# Nanobody design against bacterial methylcrotonyl-CoA carboxylase alpha chain

The target was the alpha chain of a bacterial methylcrotonyl-CoA carboxylase.

Target sequence: MGGDTVLAPMPGLVRDVAVTAGQTVQEGDRMVVLEAMKMEHVLRAPRDGTVDSVMVATGDQVTAGALMVSLEADT

Starting nanobody sequence: QVQLQESGGGLVQPGGSLRLSCAASGSSISNYIMGWYRQDPGKGRELVALINPRGDTDYAGSVKGRFTISRDNAKNTVYLEMSSLKPEDTAVYYCNALLFTDKGQVLQFWGQGTQVTVSS

Every structure and binding effect described here was computed, not measured.

## Trial 1: L98->F

The first mutation was made in the starting design, which served as the template, meaning the best design so far. L98->F enlarged a CDR3 leucine that rested against target P9 and M10. Predicted binding worsened sharply. The variant could not be placed reliably on the target, so the idea that the ring was too bulky remained an inference. L98 stayed.

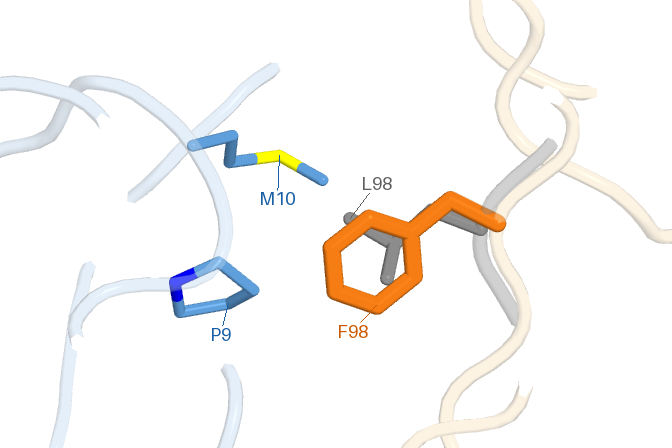
L98->F beside target P9 and M10, with the old side chain gray, the new one orange and target residues blue. Only one of the repeated predictions is pictured each time, with dashes for its possible hydrogen bonds; some don't hold up in repeat predictions, and the text doesn't count them.

## Trial 2: L50->I

Binder L50, in CDR2, lay against target M37. After L50->I, the binder was predicted to lose affinity relative to the template. Isoleucine still touched M37, but the salt bridge between binder D56 and target K38 disappeared. Branching closer to the backbone may have disturbed how CDR2 sat. The mutation was dropped.

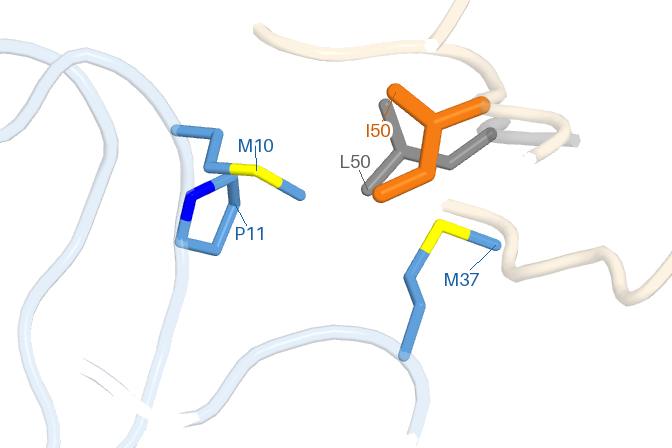
L50->I with target M10, P11 and M37.

## Trial 3: F100->D

The ring of binder F100, in CDR3, contacted target P9, M10 and H41. F100->D made the nanobody a worse binder in the prediction. Aspartate hydrogen-bonded to H41 but left P9 and M10. Binder I33 picked up target M39 and binder D58 reached target M37, yet these gains apparently did not repay the lost nonpolar contact. F100 was retained.

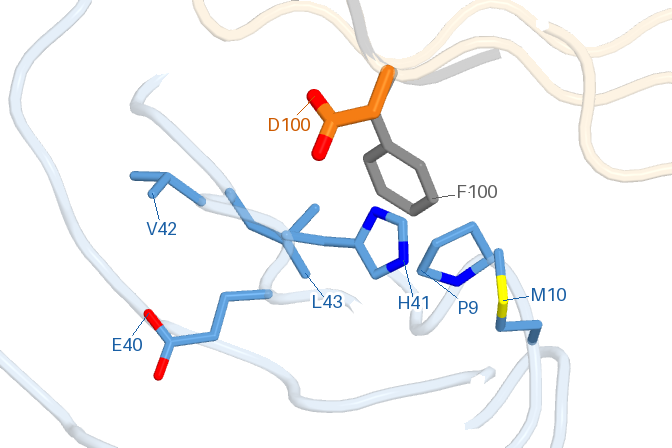
F100->D with target P9, M10, H41 and L43.

## Trial 4: N52->M

Binder N52, in CDR2, touched target M37 and hydrogen-bonded to its backbone. The computed verdict on N52->M was weaker binding. Methionine lay against target M37 and M39 without that hydrogen bond. Binder D58 gained contact with M37, while binder D56 lost its salt bridge to target K38. Extra packing seemed a poor substitute for the polar contacts, and N52 stayed.

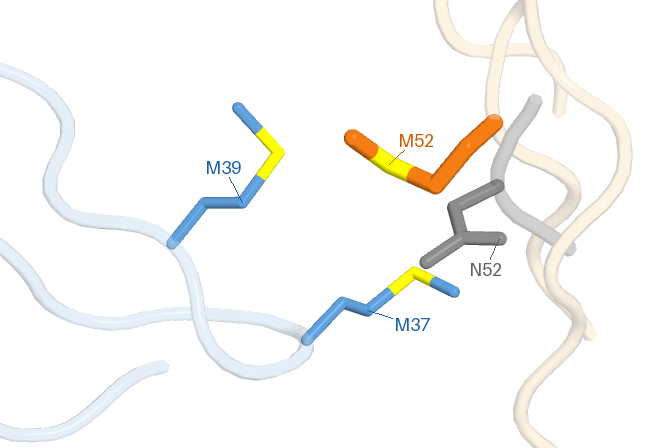
N52->M with target M37 and M39.

## Trial 5: F100->Y

F100->Y added a hydroxyl to the CDR3 ring that covered target P9, M10 and H41. In this variant, modelled binding was weaker than in the template. No dependable pose emerged to explain why, although a hydroxyl can be costly to bury without a partner. The template was unchanged.

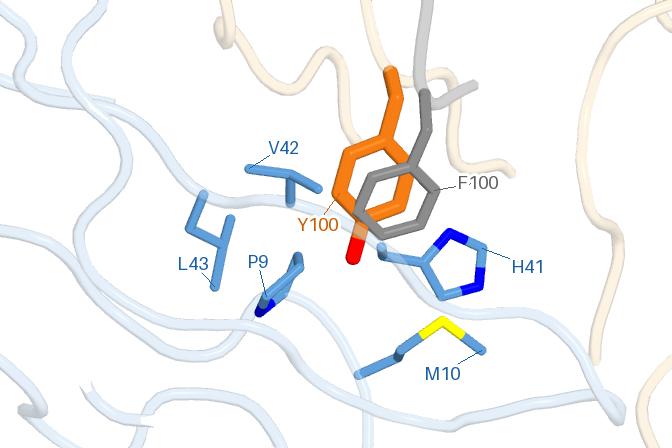
F100->Y with target P9, M10, H41, V42 and L43.

## Trial 6: I33->M

Binder I33, in CDR1, sat against target M10 and M37. Evaluating I33->M gave a looser predicted binder than the template. Methionine kept the same partners and binder D58 reached M37, but the salt bridge from binder D56 to target K38 was lost. The longer, more flexible chain may have shifted neighbouring CDR2. I33 was kept.

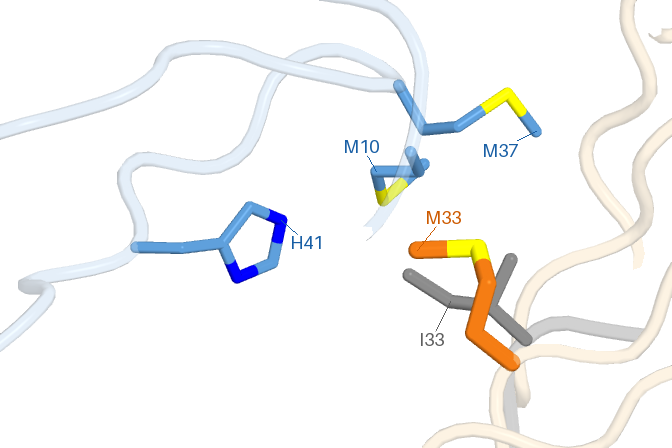
I33->M with target M10, M37 and H41.

## Trial 7: N52->R

N52->R put a long, charged side chain where the CDR2 asparagine had hydrogen-bonded to the backbone of target M37. Computed binding worsened greatly. The pose was too uncertain to assign contacts, but arginine plausibly could not reproduce the close approach of a short amide. The mutation was discarded.

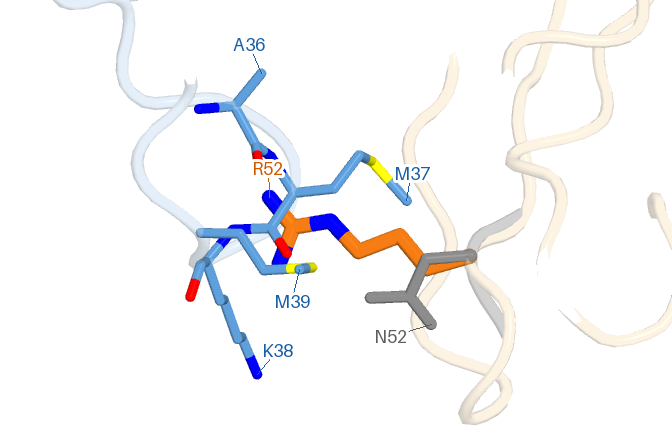
The N52->R variant laid onto the earlier design's pose, with target A36, M37, K38 and M39.

## Trial 8: V106->F

Binder V106, in CDR3, touched target P9. After V106->F, the binder showed a predicted gain in affinity over the template.

Phenylalanine still rested on P9, and the new contacts appeared around it. Binder G104 formed a backbone-to-backbone hydrogen bond with target R44, binder Q105 bonded to the R44 backbone, and binder Q108 bonded to the backbone of target P9. Aromatic rings pack well against proline, and this one may have positioned CDR3 to meet the target strand carrying R44. The variant became the template.

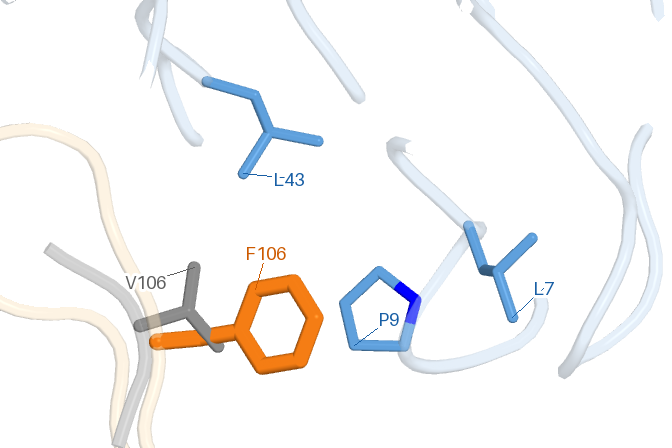
V106->F with target L7, P9 and L43.

## Trial 9: D102->L

Binder D102, in CDR3, had no persistent contact with the target. D102->L left the nanobody predicted to bind about as well as before. Leucine found no lasting partner either, suggesting that added hydrophobicity offered little at a position away from the interface. The template kept D102.

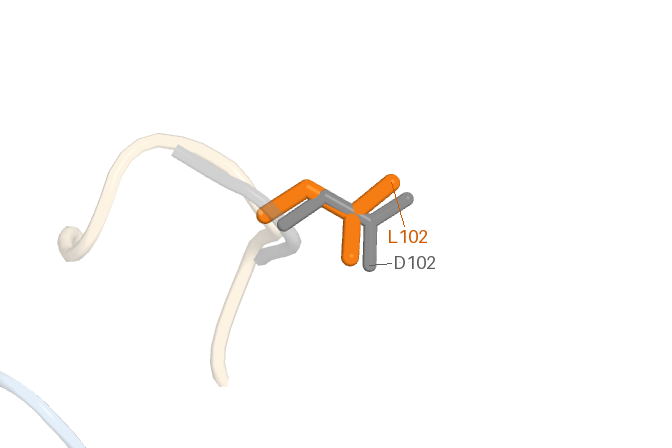
D102->L, with no target residue close enough to draw.

## Trial 10: K103->D

Binder K103, in CDR3, only grazed target R44. The computed verdict on K103->D was improved binding. Aspartate also made only marginal contact with R44, so direct contacts did not explain the gain. Replacing a positive charge with a negative one near an arginine may have helped through longer-range electrostatics. The mutation joined V106->F in the template.

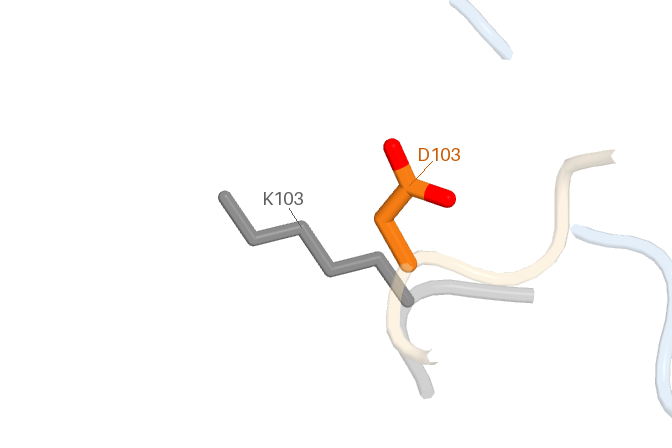
K103->D, with no target residue near enough to be shown.

## Trial 11: G104->N

The backbone of binder G104, in CDR3, was hydrogen-bonded to that of target R44. In the G104->N variant, predicted binding was far weaker than in the template. Asparagine held no stable contact with the target. Glycine can adopt backbone angles that other residues find costly, and the loop probably needed that freedom to reach R44. G104 stayed.

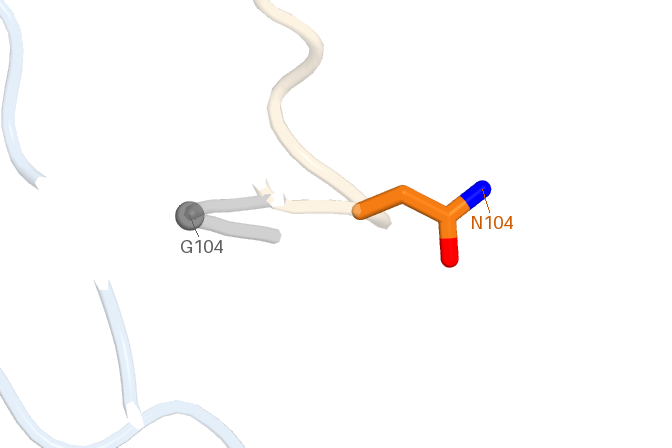
G104->N, with the old binder laid onto the new pose and no target residue close enough to draw.

## Trial 12: F100->N

In this template, binder F100 contacted target L43 as well as P9, M10 and H41. Evaluating F100->N gave a much looser predicted binder.

Asparagine made only a hydrogen bond to H41. Binder F106 spread onto target H41 and L43, and binder D58 touched target M37, but the hydrogen bonds from binder G104 to target R44 and from binder Q108 to target P9 were lost. As with aspartate, a polar link to H41 did not replace the ring, which probably also supported the rest of CDR3. F100 was retained.

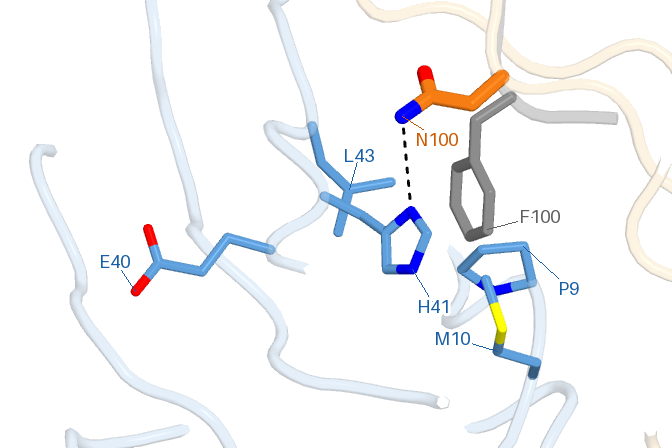
F100->N with target P9, M10, E40, H41 and L43.

## Trial 13: F106->W

F106->W enlarged the CDR3 ring that rested on target P9. Predicted binding held roughly level. Tryptophan kept P9 and also reached target L43, with no clear benefit. Either aromatic seemed able to supply what valine had lacked, and the template kept phenylalanine.

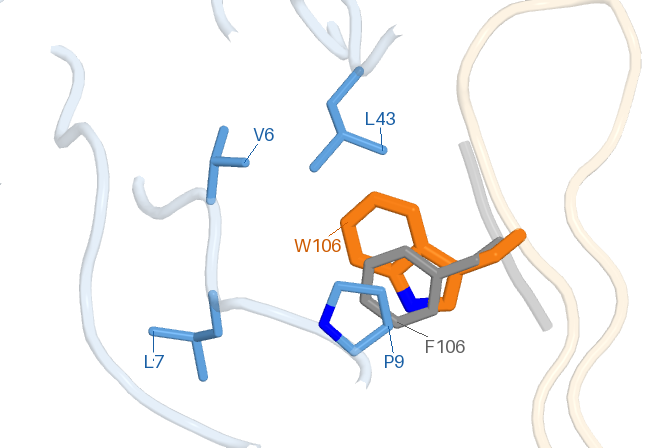
F106->W with target V6, L7, P9 and L43.

## Trial 14: N52->R

N52->R was tried on the template carrying V106->F + K103->D, where binder N52 still touched target M37 and bonded to its backbone. After the mutation, the binder showed a large predicted loss in affinity. Again no trustworthy pose was found. The CDR3 changes had apparently done nothing to accommodate arginine in CDR2, and N52 stayed.

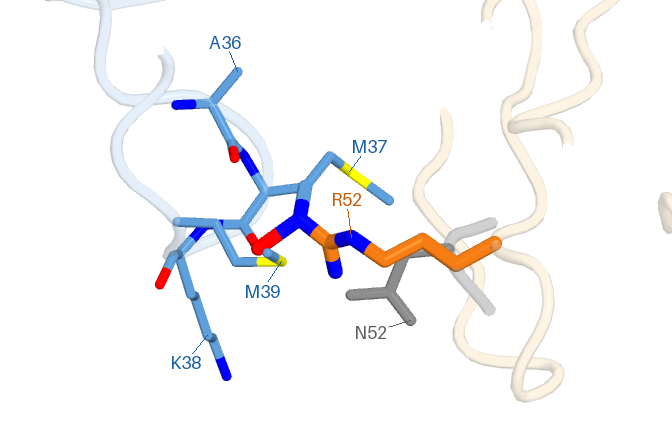
N52->R with target A36, M37, K38 and M39.

## Trial 15: D103->A

Binder D103 was only in glancing contact with target R44. D103->A made the nanobody bind worse in the prediction. Alanine brushed R44 just as lightly, while binder framework residue Y37 lost contact with target A64. Aspartate had now outperformed both lysine and alanine, suggesting that its negative charge helped even without a salt bridge. D103 was kept.

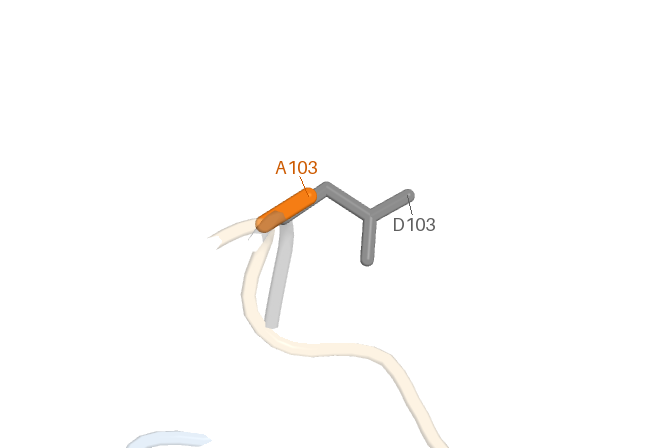
D103->A, with no target residue within drawing distance.

## Trial 16: G104->I

G104->I placed a branched side chain on the CDR3 residue whose backbone paired with target R44. The computed verdict was much weaker binding. Isoleucine only skimmed target R44 and A45, and the backbone hydrogen bond was gone. A polar and a nonpolar replacement had both lost it, pointing to a need for glycine's size or flexibility. The template was unchanged.

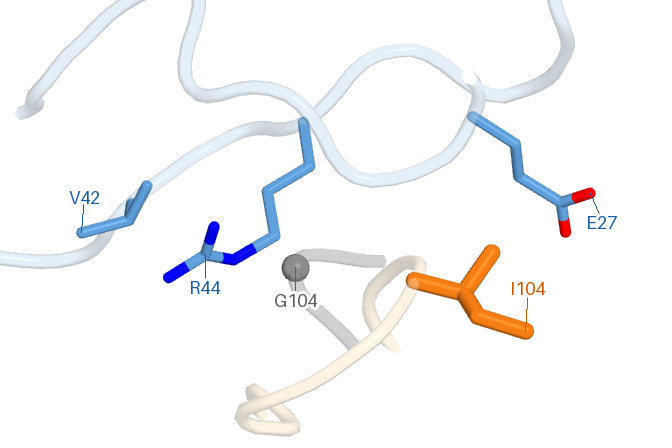
G104->I with target E27, V42 and R44.

## Trial 17: L50->G

L50->G removed the CDR2 side chain that lay against target M37. In this variant, modelled binding was stronger than in the template.

Glycine hardly reached M37, but binder R54 gained a hydrogen bond to the backbone of target K38, and the backbone of binder T57 also bonded to K38. Binder N52 shifted its packing from target M37 to M39 while keeping its hydrogen bond. Binder Y37 lost contact with target A64, as did binder F100 with target M10. Removing the side chain may have let CDR2 settle around K38, which the equally bulky isoleucine would not have allowed. The mutation was carried forward.

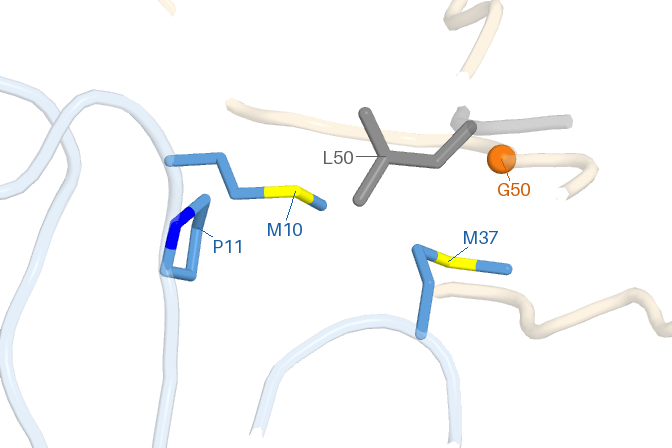
L50->G with target M10, P11 and M37.

## The design with L50->G + K103->D + V106->F

The best design overall carried L50->G + K103->D + V106->F. It was predicted to bind far better than the starting nanobody, and its interface was modelled with confidence.

Final sequence: QVQLQESGGGLVQPGGSLRLSCAASGSSISNYIMGWYRQDPGKGRELVAGINPRGDTDYAGSVKGRFTISRDNAKNTVYLEMSSLKPEDTAVYYCNALLFTDDGQFLQFWGQGTQVTVSS

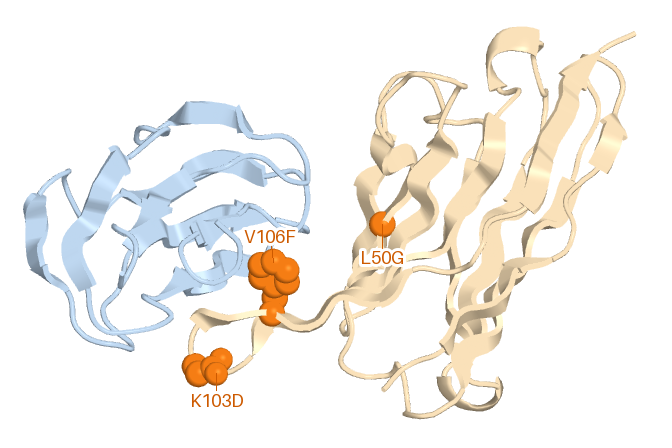
The whole final complex, with the target pale blue, the binder pale orange and the changes L50->G + K103->D + V106->F as orange spheres.

## What the predictions favored

The predictions favored nonpolar cover over target P9, M10, P11 and M37, extending to H41 and L43. Binder I33, L47, L98, F100 and F106 supplied it, although L47 was never varied. Position 100 preferred phenylalanine to tyrosine or small polar residues, while position 106 did about equally well with phenylalanine or tryptophan.

Around that patch, they favored hydrogen bonds to the target backbone: from binder N52 and R54 to target M37 and K38, from binder G104 and Q105 to target R44, and from binder Q108 to target P9. Glycine was the best residue tried at binder positions 50 and 104, probably because it let the loops make these approaches. Aspartate was preferred at binder position 103, near target R44, whereas leucine at 102 added nothing.

The binder changes most strongly disfavored were phenylalanine at 98, arginine at 52, asparagine at 100, and either replacement of G104. Methionine at 33 or 52 and isoleucine at 50 were also predicted to weaken binding, even though each still touched target M37.